A phenylalanine, set beside a glycine on a helix, was the most distinctive residue of the site examined on the target, a polymerase nucleotidyl transferase domain-containing protein from Pseudomonadota. The binder was an 83-residue minibinder. All structures and binding effects were computed, not measured.

Target sequence: MHIAPALRLRIDDICRRYHVRSLQLFGSAATGAERPDSDVDLLVEFIPGEAPSGFSLVDMQAELSEAFGGRRIDLAFPSVLRNAYRRRAIEPQLRSQPPLFQQ

Starting binder: NILQKIVKEEVGVDLTKEEAKKTGALMRIMGVNSDMSEEEFEAKAKEIREVFYKQSGGKVKITLEQFKKIIRKYLDELKKANQ

Structure prediction before any mutation:
């Protein structure tokens, strides 16, 4: 998936406000197999001790969805990589691309 | 809304559409599903229930066991809807 400069600025603003350490694309959007209506799969890591709680997670997802043109956002967290099947599928996709955001 | 109906049936509480939408979204974000261990399910149910208490200012009295039952019914209804 191509990430336009305007989208990168919005991602940067969202990630800084929600204390995101890194945001990485995976799934069909990372492999270039996405359809126009495909979900956007994002692996999010928060700055330790600063992860949003409660409905703040919902608010962050909604802001990301708006930034991606209203596409549905599927958030994943680092614990997803503890499952061997999920890790085997996801890690190569993460390594094939630079993060969308990192601090 | 499915979650509104289940909550009304189980505990007599009227959720707003917004509350039901946000709660469903939070369940999805947290990865709540029917295949997870009872230990992990309980931990996530406790977390979501605490959000309910904060949102109501402590006025909503739903036990953890009632809330777990609500979540499981909700997950079952979502599964039927996807068949």
């Amino acid at each position: 998936m191509h990430i336009a400069p305007a989208l990168r600025l919005r991602i940067d603003d969202i990630c800084r406000r929600y204390h995101v350490r890194s945001l990485q694309l995976f799934g069909s959007a990372a492999t270039g197999a996405e359809r126009p209506d495909s979900d956007v799969d994002l692996l999010v890591e928060f700055i330790p001790g600063e992860a949003p709680s409660g409905f703040s997670l919902v608010d962050m997802q909604a802001e990301l969805s708006e930034a991606f043109g209203g596409r549905r956002i599927d958030l994943a967290f680092p614990s997803v990589l503890r499952n061997a099947y999920r890790r085997r599928a996801i890690e190569p996709q993460l390594r094939s691309q630079p993060p969308l955001f990192q601090q | 809304n499915i979650l509104q109906k289940i909550v009304k049936e189980e505990v007599g509480v009227d959720l707003t559409k917004e509350e039901a939408k946000k709660t469903g979204a939070l369940m999805r974000i947290m990865g709540v599903n029917s295949d997870m261990s009872e230990e992990e399910f309980e931990a996530k149910a406790k977390e979501i229930r605490e959000v309910f208490y904060k949102q109501s200012g402590g006025k909503v009295k739903i036990t953890l066991e009632q809330f777990k039952k609500i979540i499981r019914k909700y997950l079952d209804e979502l599964k039927k809807a996807n068949q």

The starting binder, which could not be placed reliably on the target, served as the first running best.

Entry for the K22A+T23S+R28K candidate. Predicted verdict: impaired binder. The mutations shortened side chains on binder helix 2 and removed a positive charge. Neither version had a dependable pose, so no contacts could explain the drop. The starting binder was kept.

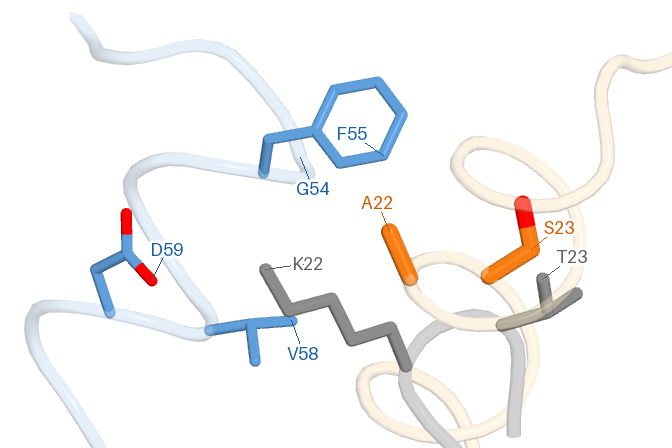
K22A+T23S near target Gly54, Phe55, Val58 and Asp59, with old side chains gray, new ones orange and target residues blue. These views use one predicted model apiece and draw its polar contacts as dashes; some don't hold up in repeat predictions, and the text doesn't count them.

Entry for Q4H+R49W+V51E against the target: a predicted improvement on the running best. In the pose that emerged, Glu51 on binder helix 3 lay against target Gly54 and Phe55 and hydrogen-bonded to the Gly54 backbone. Binder His4 (helix 1) and Trp49 (helix 3) made no consistent target contact, although that did not rule out a contribution from either. All three were carried forward.

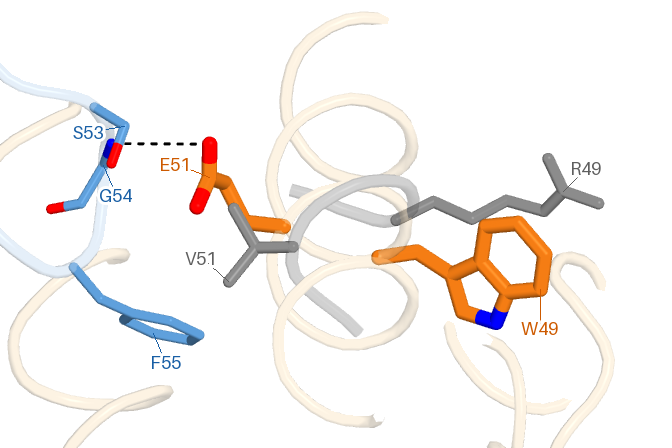
V51E+R49W with target Ser53, Gly54 and Phe55.

I called G31A+V32F+I71L a predicted winner by a large margin. The pose shifted. Where Val32 on binder helix 2 had made no lasting contact, Phe32 rested on the target strand at Asp74, Leu75 and Ala76, and its backbone hydrogen-bonded to target Arg86. Binder Asn33 now met Ala76 and hydrogen-bonded to the backbones of target Leu75 and Phe77. Meanwhile, binder Leu26, Arg28 and Ile29 left target Phe55, Arg72 and Val58, respectively.

Binder Ala31 (helix 2) and Leu71 (helix 4) stayed out of the interface. The aromatic ring's greater reach was therefore a plausible cause, though it was not isolated. This candidate became the running best.

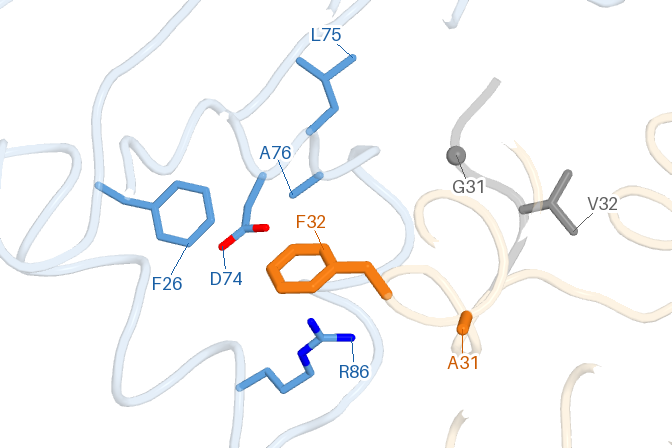
V32F+G31A, with the old binder overlaid on the new pose, near target Phe26, Asp74, Leu75, Ala76 and Arg86.

The model estimated that T23H diminished binding. Thr23 on binder helix 2 had only grazed target Phe55, whereas histidine sat against it. The added contact did not explain the loss, though a bulky polar ring may have suited that hydrophobic surface poorly. Thr23 stayed.

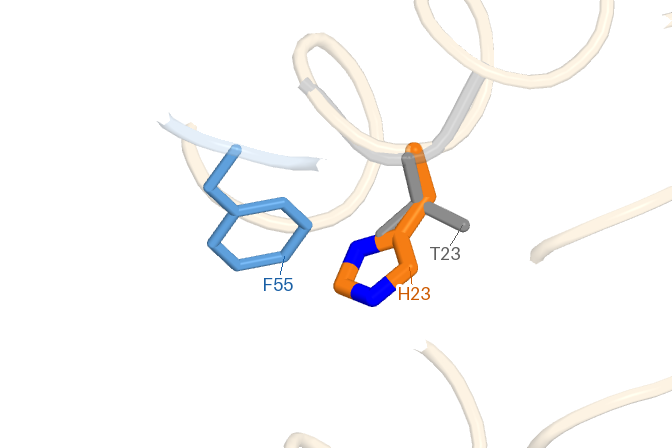
T23H beside target Phe55.

For A25T+D35Q+S37Q, the predicted strength of binding shrank sharply. Binder loop residue Asp35 had touched target Val80 and Asn83, hydrogen-bonded to Asn83 and formed a salt bridge with Arg86. Neutral Gln35 only touched Asn83. Binder Glu40 also lost its salt bridge to target Arg82, while binder Asn33 gained contact with Val80. Binder position 25 (helix 2) still met target Val58, and loop position 37 still skimmed Arg82. Lost charge pairing was a likely cause, and the candidate was dropped.

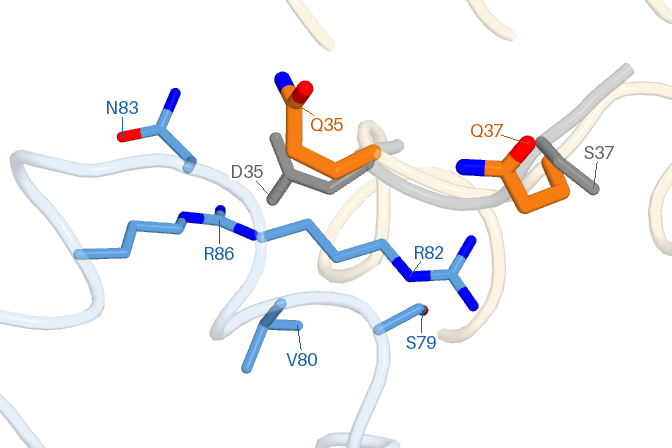
D35Q+S37Q with target Ser79, Val80, Arg82, Asn83 and Arg86.

The E51V candidate was expected to bind more avidly than the running best. Both side chains lay against target Phe55, but the restored valine presumably suited the ring better than a carboxylate did. Binder Thr23 and Leu26 also closed onto Phe55, and Ile29 onto target Val58. In exchange, binder Lys22 left Val58, and Asp35 lost its contact with target Val80 and its hydrogen bond to Asn83. The reversion was kept, casting doubt on whether V51E had driven the earlier gain.

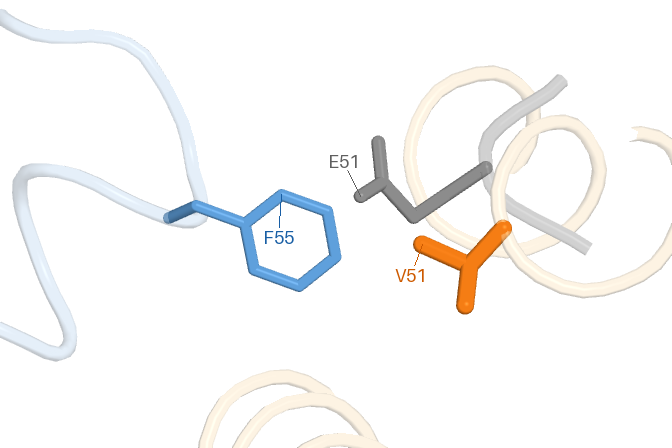
E51V beside target Phe55, with the old binder overlaid on the new pose.

Entry for the E42K candidate. Predicted verdict: equivalent binder. This position on binder helix 3 had no persistent target contact with either charge, which probably explained its tolerance. Glu42 was retained.

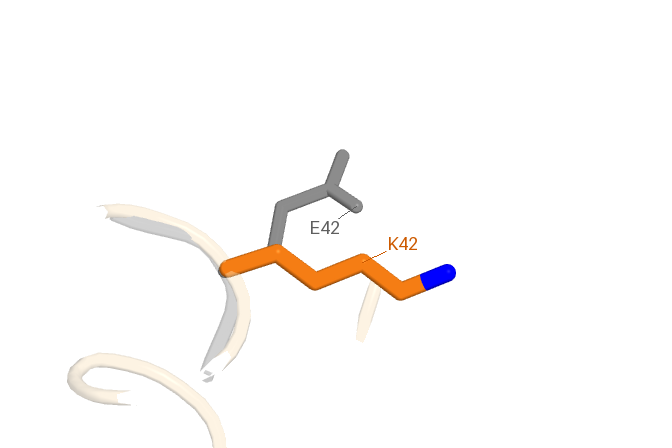
E42K, with no target residue close enough to draw.

Entry for T23K+A25L+E47Q: a large predicted regression from the running best. No reliable pose remained. Previously, binder Thr23 had met target Phe55, and Ala25 had met target Val58. Glu47 on binder helix 3 had touched target Ser53 and Phe55 and hydrogen-bonded to the Gly54 and Phe55 backbones. Exposed backbone amides generally favor a carboxylate, so glutamine may have been a poorer partner, but crowding by lysine or leucine was also plausible. None was kept.

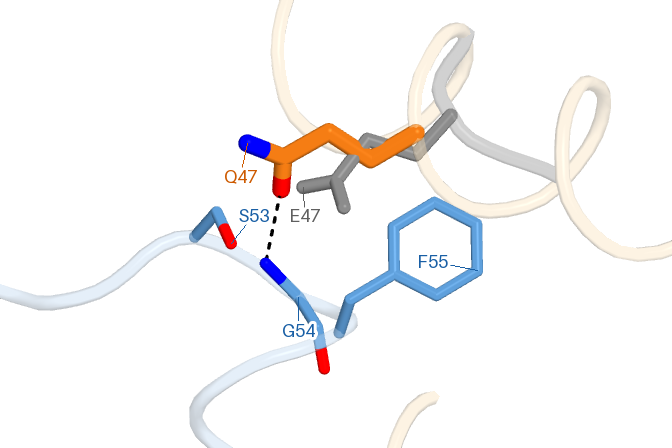
E47Q with target Ser53, Gly54 and Phe55.

I called S37W neutral for predicted binding. Ser37 in the binder loop had hardly reached target Arg82. Tryptophan lay against it, and the backbone of binder Asp35 gained a hydrogen bond to the same arginine. These extra contacts brought no evident benefit, and Ser37 stayed.

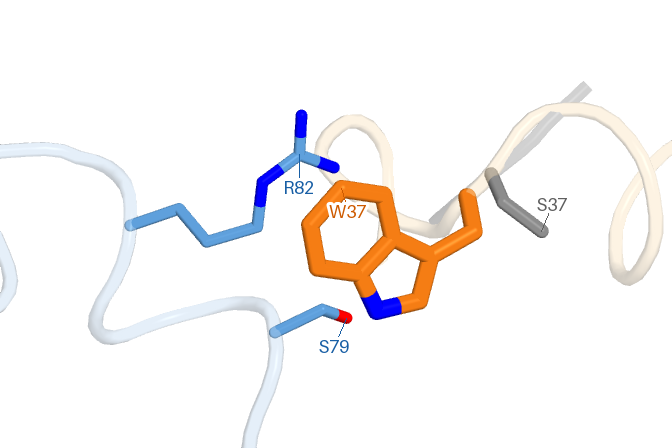
S37W with target Ser79 and Arg82.

The model estimated that F32D+E47D weakened binding. Binder Phe32 had covered target Phe26, Asp74, Leu75 and Ala76. Aspartate kept the backbone bond to target Arg86 but gave up that packing and put a negative charge near Asp74. The shorter binder Asp47 still bonded to the backbone of target Gly54, but no longer to that of Phe55. The binder also lost its Thr23 contact with Phe55, Ile29 contact with Val58 and Asp35 salt bridge to Arg86. Either mutation could have been responsible, and both were discarded.

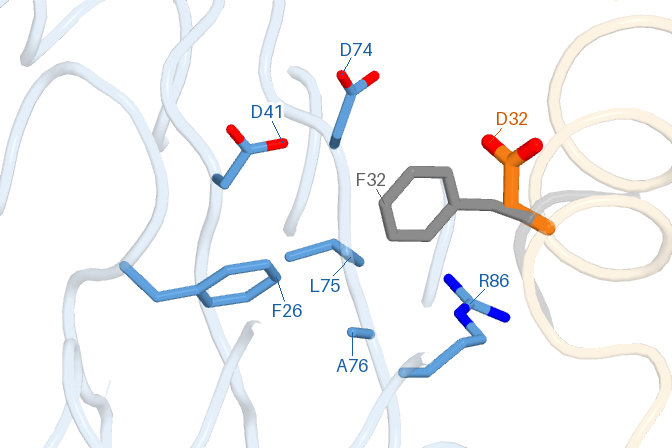
F32D among target Phe26, Asp41, Asp74, Leu75, Ala76 and Arg86.

For H4Q+E40S, the computed strength of binding grew. Neither binder position 4 (helix 1) nor 40 (helix 3) held a steady target contact in the running best or in this candidate, so contacts did not explain the gain. Both mutations were carried forward, restoring the original Gln4.

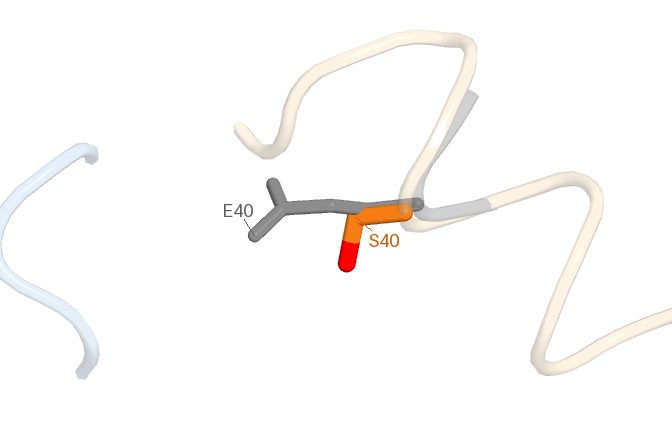
E40S, with no target residue near enough to show.

The I29L+F32R+I48L candidate was expected to bind less avidly than the running best. On binder helix 2, Leu29 kept target Leu57 and Phe77 but lost Val58 and Gln61. Binder Arg32 retained the backbone bond to target Arg86 and traded the ring's packing for a salt bridge with target Asp41. Leu48 on binder helix 3 met target Phe55 more fully than isoleucine had. The new contacts apparently did not make up for those lost, and the candidate was set aside.

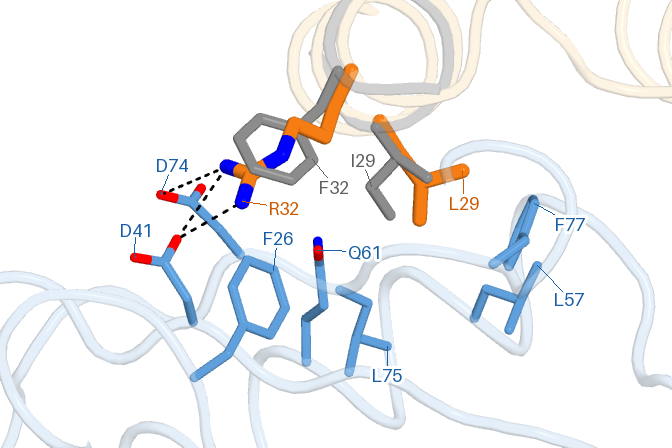
F32R+I29L with target Phe26, Asp41, Leu57, Gln61, Asp74, Leu75 and Phe77.

Entry for the N33G candidate. Predicted verdict: severely impaired binder. Asn33 in the binder loop had hydrogen-bonded to the backbones of target Leu75 and Phe77 while resting on Ala76 and Phe77. Glycine offered only a backbone-to-backbone bond with Phe77. Binder Phe32 lost target Phe26 and Ala76, and Thr23 lost target Phe55, although binder Val51 gained target Gly54 and binder Gln55 gained Phe55. This lone mutation suggested that the asparagine side chain both gripped the target backbone and positioned the neighboring ring. Asn33 stayed.

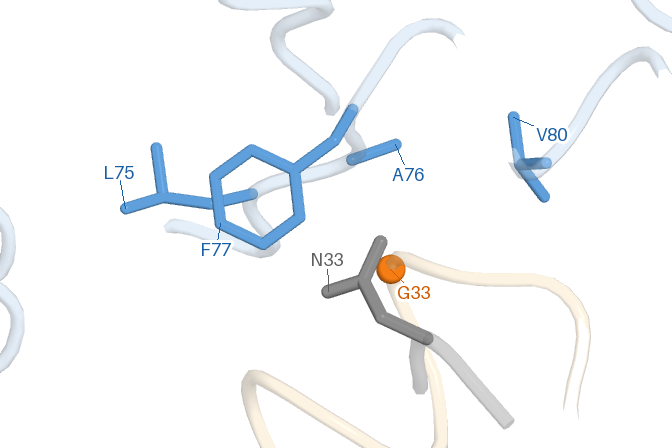
N33G with target Leu75, Ala76, Phe77 and Val80.

Entry for F32L+N33R+D35F: a steep predicted regression. The binder could no longer be placed with confidence. The mutations removed the ring that covered the target strand, the amide that bonded to the target backbone, and the carboxylate that touched target Ser79 and paired with Arg86. Their separate costs could not be resolved, and all were rejected.

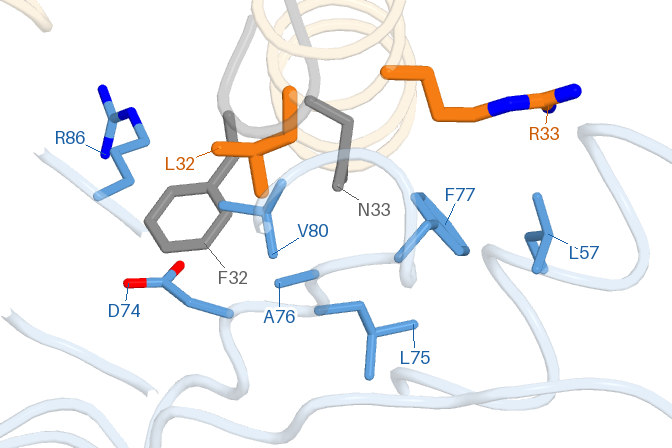
F32L+N33R with target Leu57, Asp74, Leu75, Ala76, Phe77, Val80 and Arg86.

I called I29L, on its own, neutral in the model. Binder Leu29 again held target Leu57 and Phe77 while releasing Val58 and Gln61. That tolerance pointed to F32R, I48L or the combination as the source of the earlier I29L+F32R+I48L loss. Ile29 was retained.

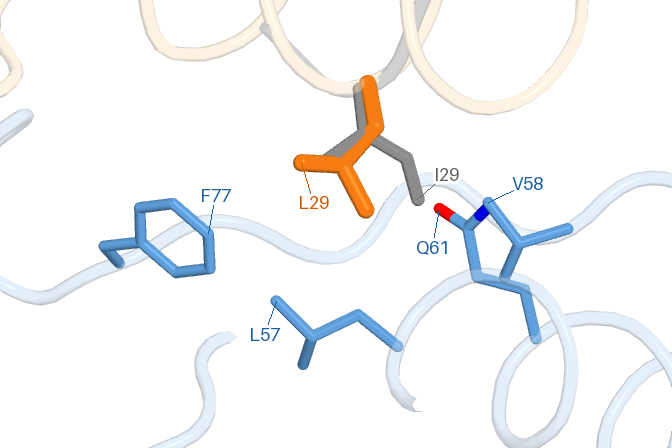
I29L with target Leu57, Val58, Gln61 and Phe77.

The model estimated that L26F+I29M+E47D greatly diminished binding. Leu26 on binder helix 2 had spanned target Gly54, Phe55 and Val58, whereas phenylalanine reached only Val58. Binder Met29 lost Val58. Binder Asp47 touched target Ser53 and Gly54 but lost Phe55 and the backbone hydrogen bonds.

Elsewhere, binder Lys22 gained Val58 and a salt bridge to target Asp59, and binder Asp35 exchanged contact with target Ser79 for a hydrogen bond to Asn83. A looser hold around Phe55 seemed the likeliest explanation, though no single mutation could be blamed. The running best stood.

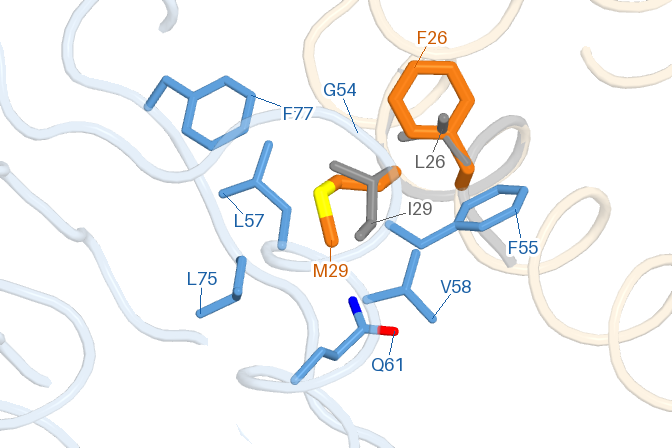
I29M+L26F with target Gly54, Phe55, Leu57, Val58, Gln61, Leu75 and Phe77.

The best design overall was the H4Q+E40S candidate, which had a confidently modeled interface and was predicted to bind far better than the start. After the reversions, it differed from the starting binder by G31A+V32F+E40S+R49W+I71L.

Final binder: NILQKIVKEEVGVDLTKEEAKKTGALMRIMAFNSDMSEESFEAKAKEIWEVFYKQSGGKVKITLEQFKKILRKYLDELKKANQ

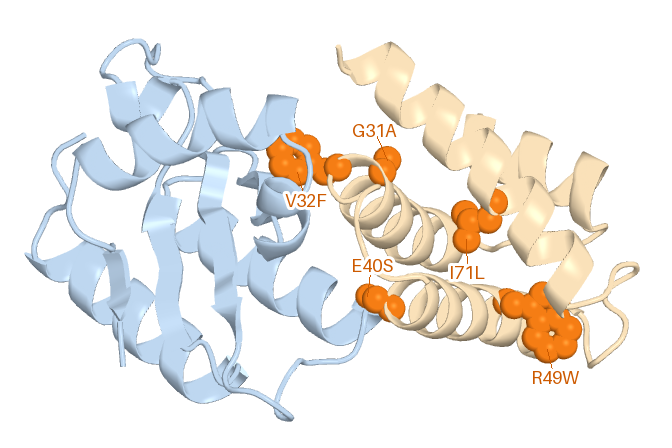
The whole final complex, with the target pale blue, the binder pale orange and side chains that differ from the start as orange spheres.

The predictions favored a binder that held two neighboring parts of this target. Along the target stretch from Asp74 to Arg86, they favored an aromatic ring at binder position 32, an asparagine at 33 to hydrogen-bond with the Leu75 and Phe77 backbones, and an aspartate at 35 to pair with Arg86. Of these, only Asn33 was tested alone.

On the target helix bearing Phe55 and Val58, they favored small residues at binder positions 23 and 25, leucine at 26, isoleucine or leucine at 29, and valine over glutamate at 51. A glutamate at 47 had the reach to bond with the target's Gly54 and Phe55 backbones, though it was only ever replaced alongside other mutations.

The predictions argued against histidine at binder position 23 and glycine at 33. Less directly, they disfavored a charge at 32, loss of the charge at 35, extra bulk at 25 or 26, and a shorter or neutral side chain at 47. Added contact alone was a poor guide, since several candidates gained packing or a salt bridge without any gain in predicted binding.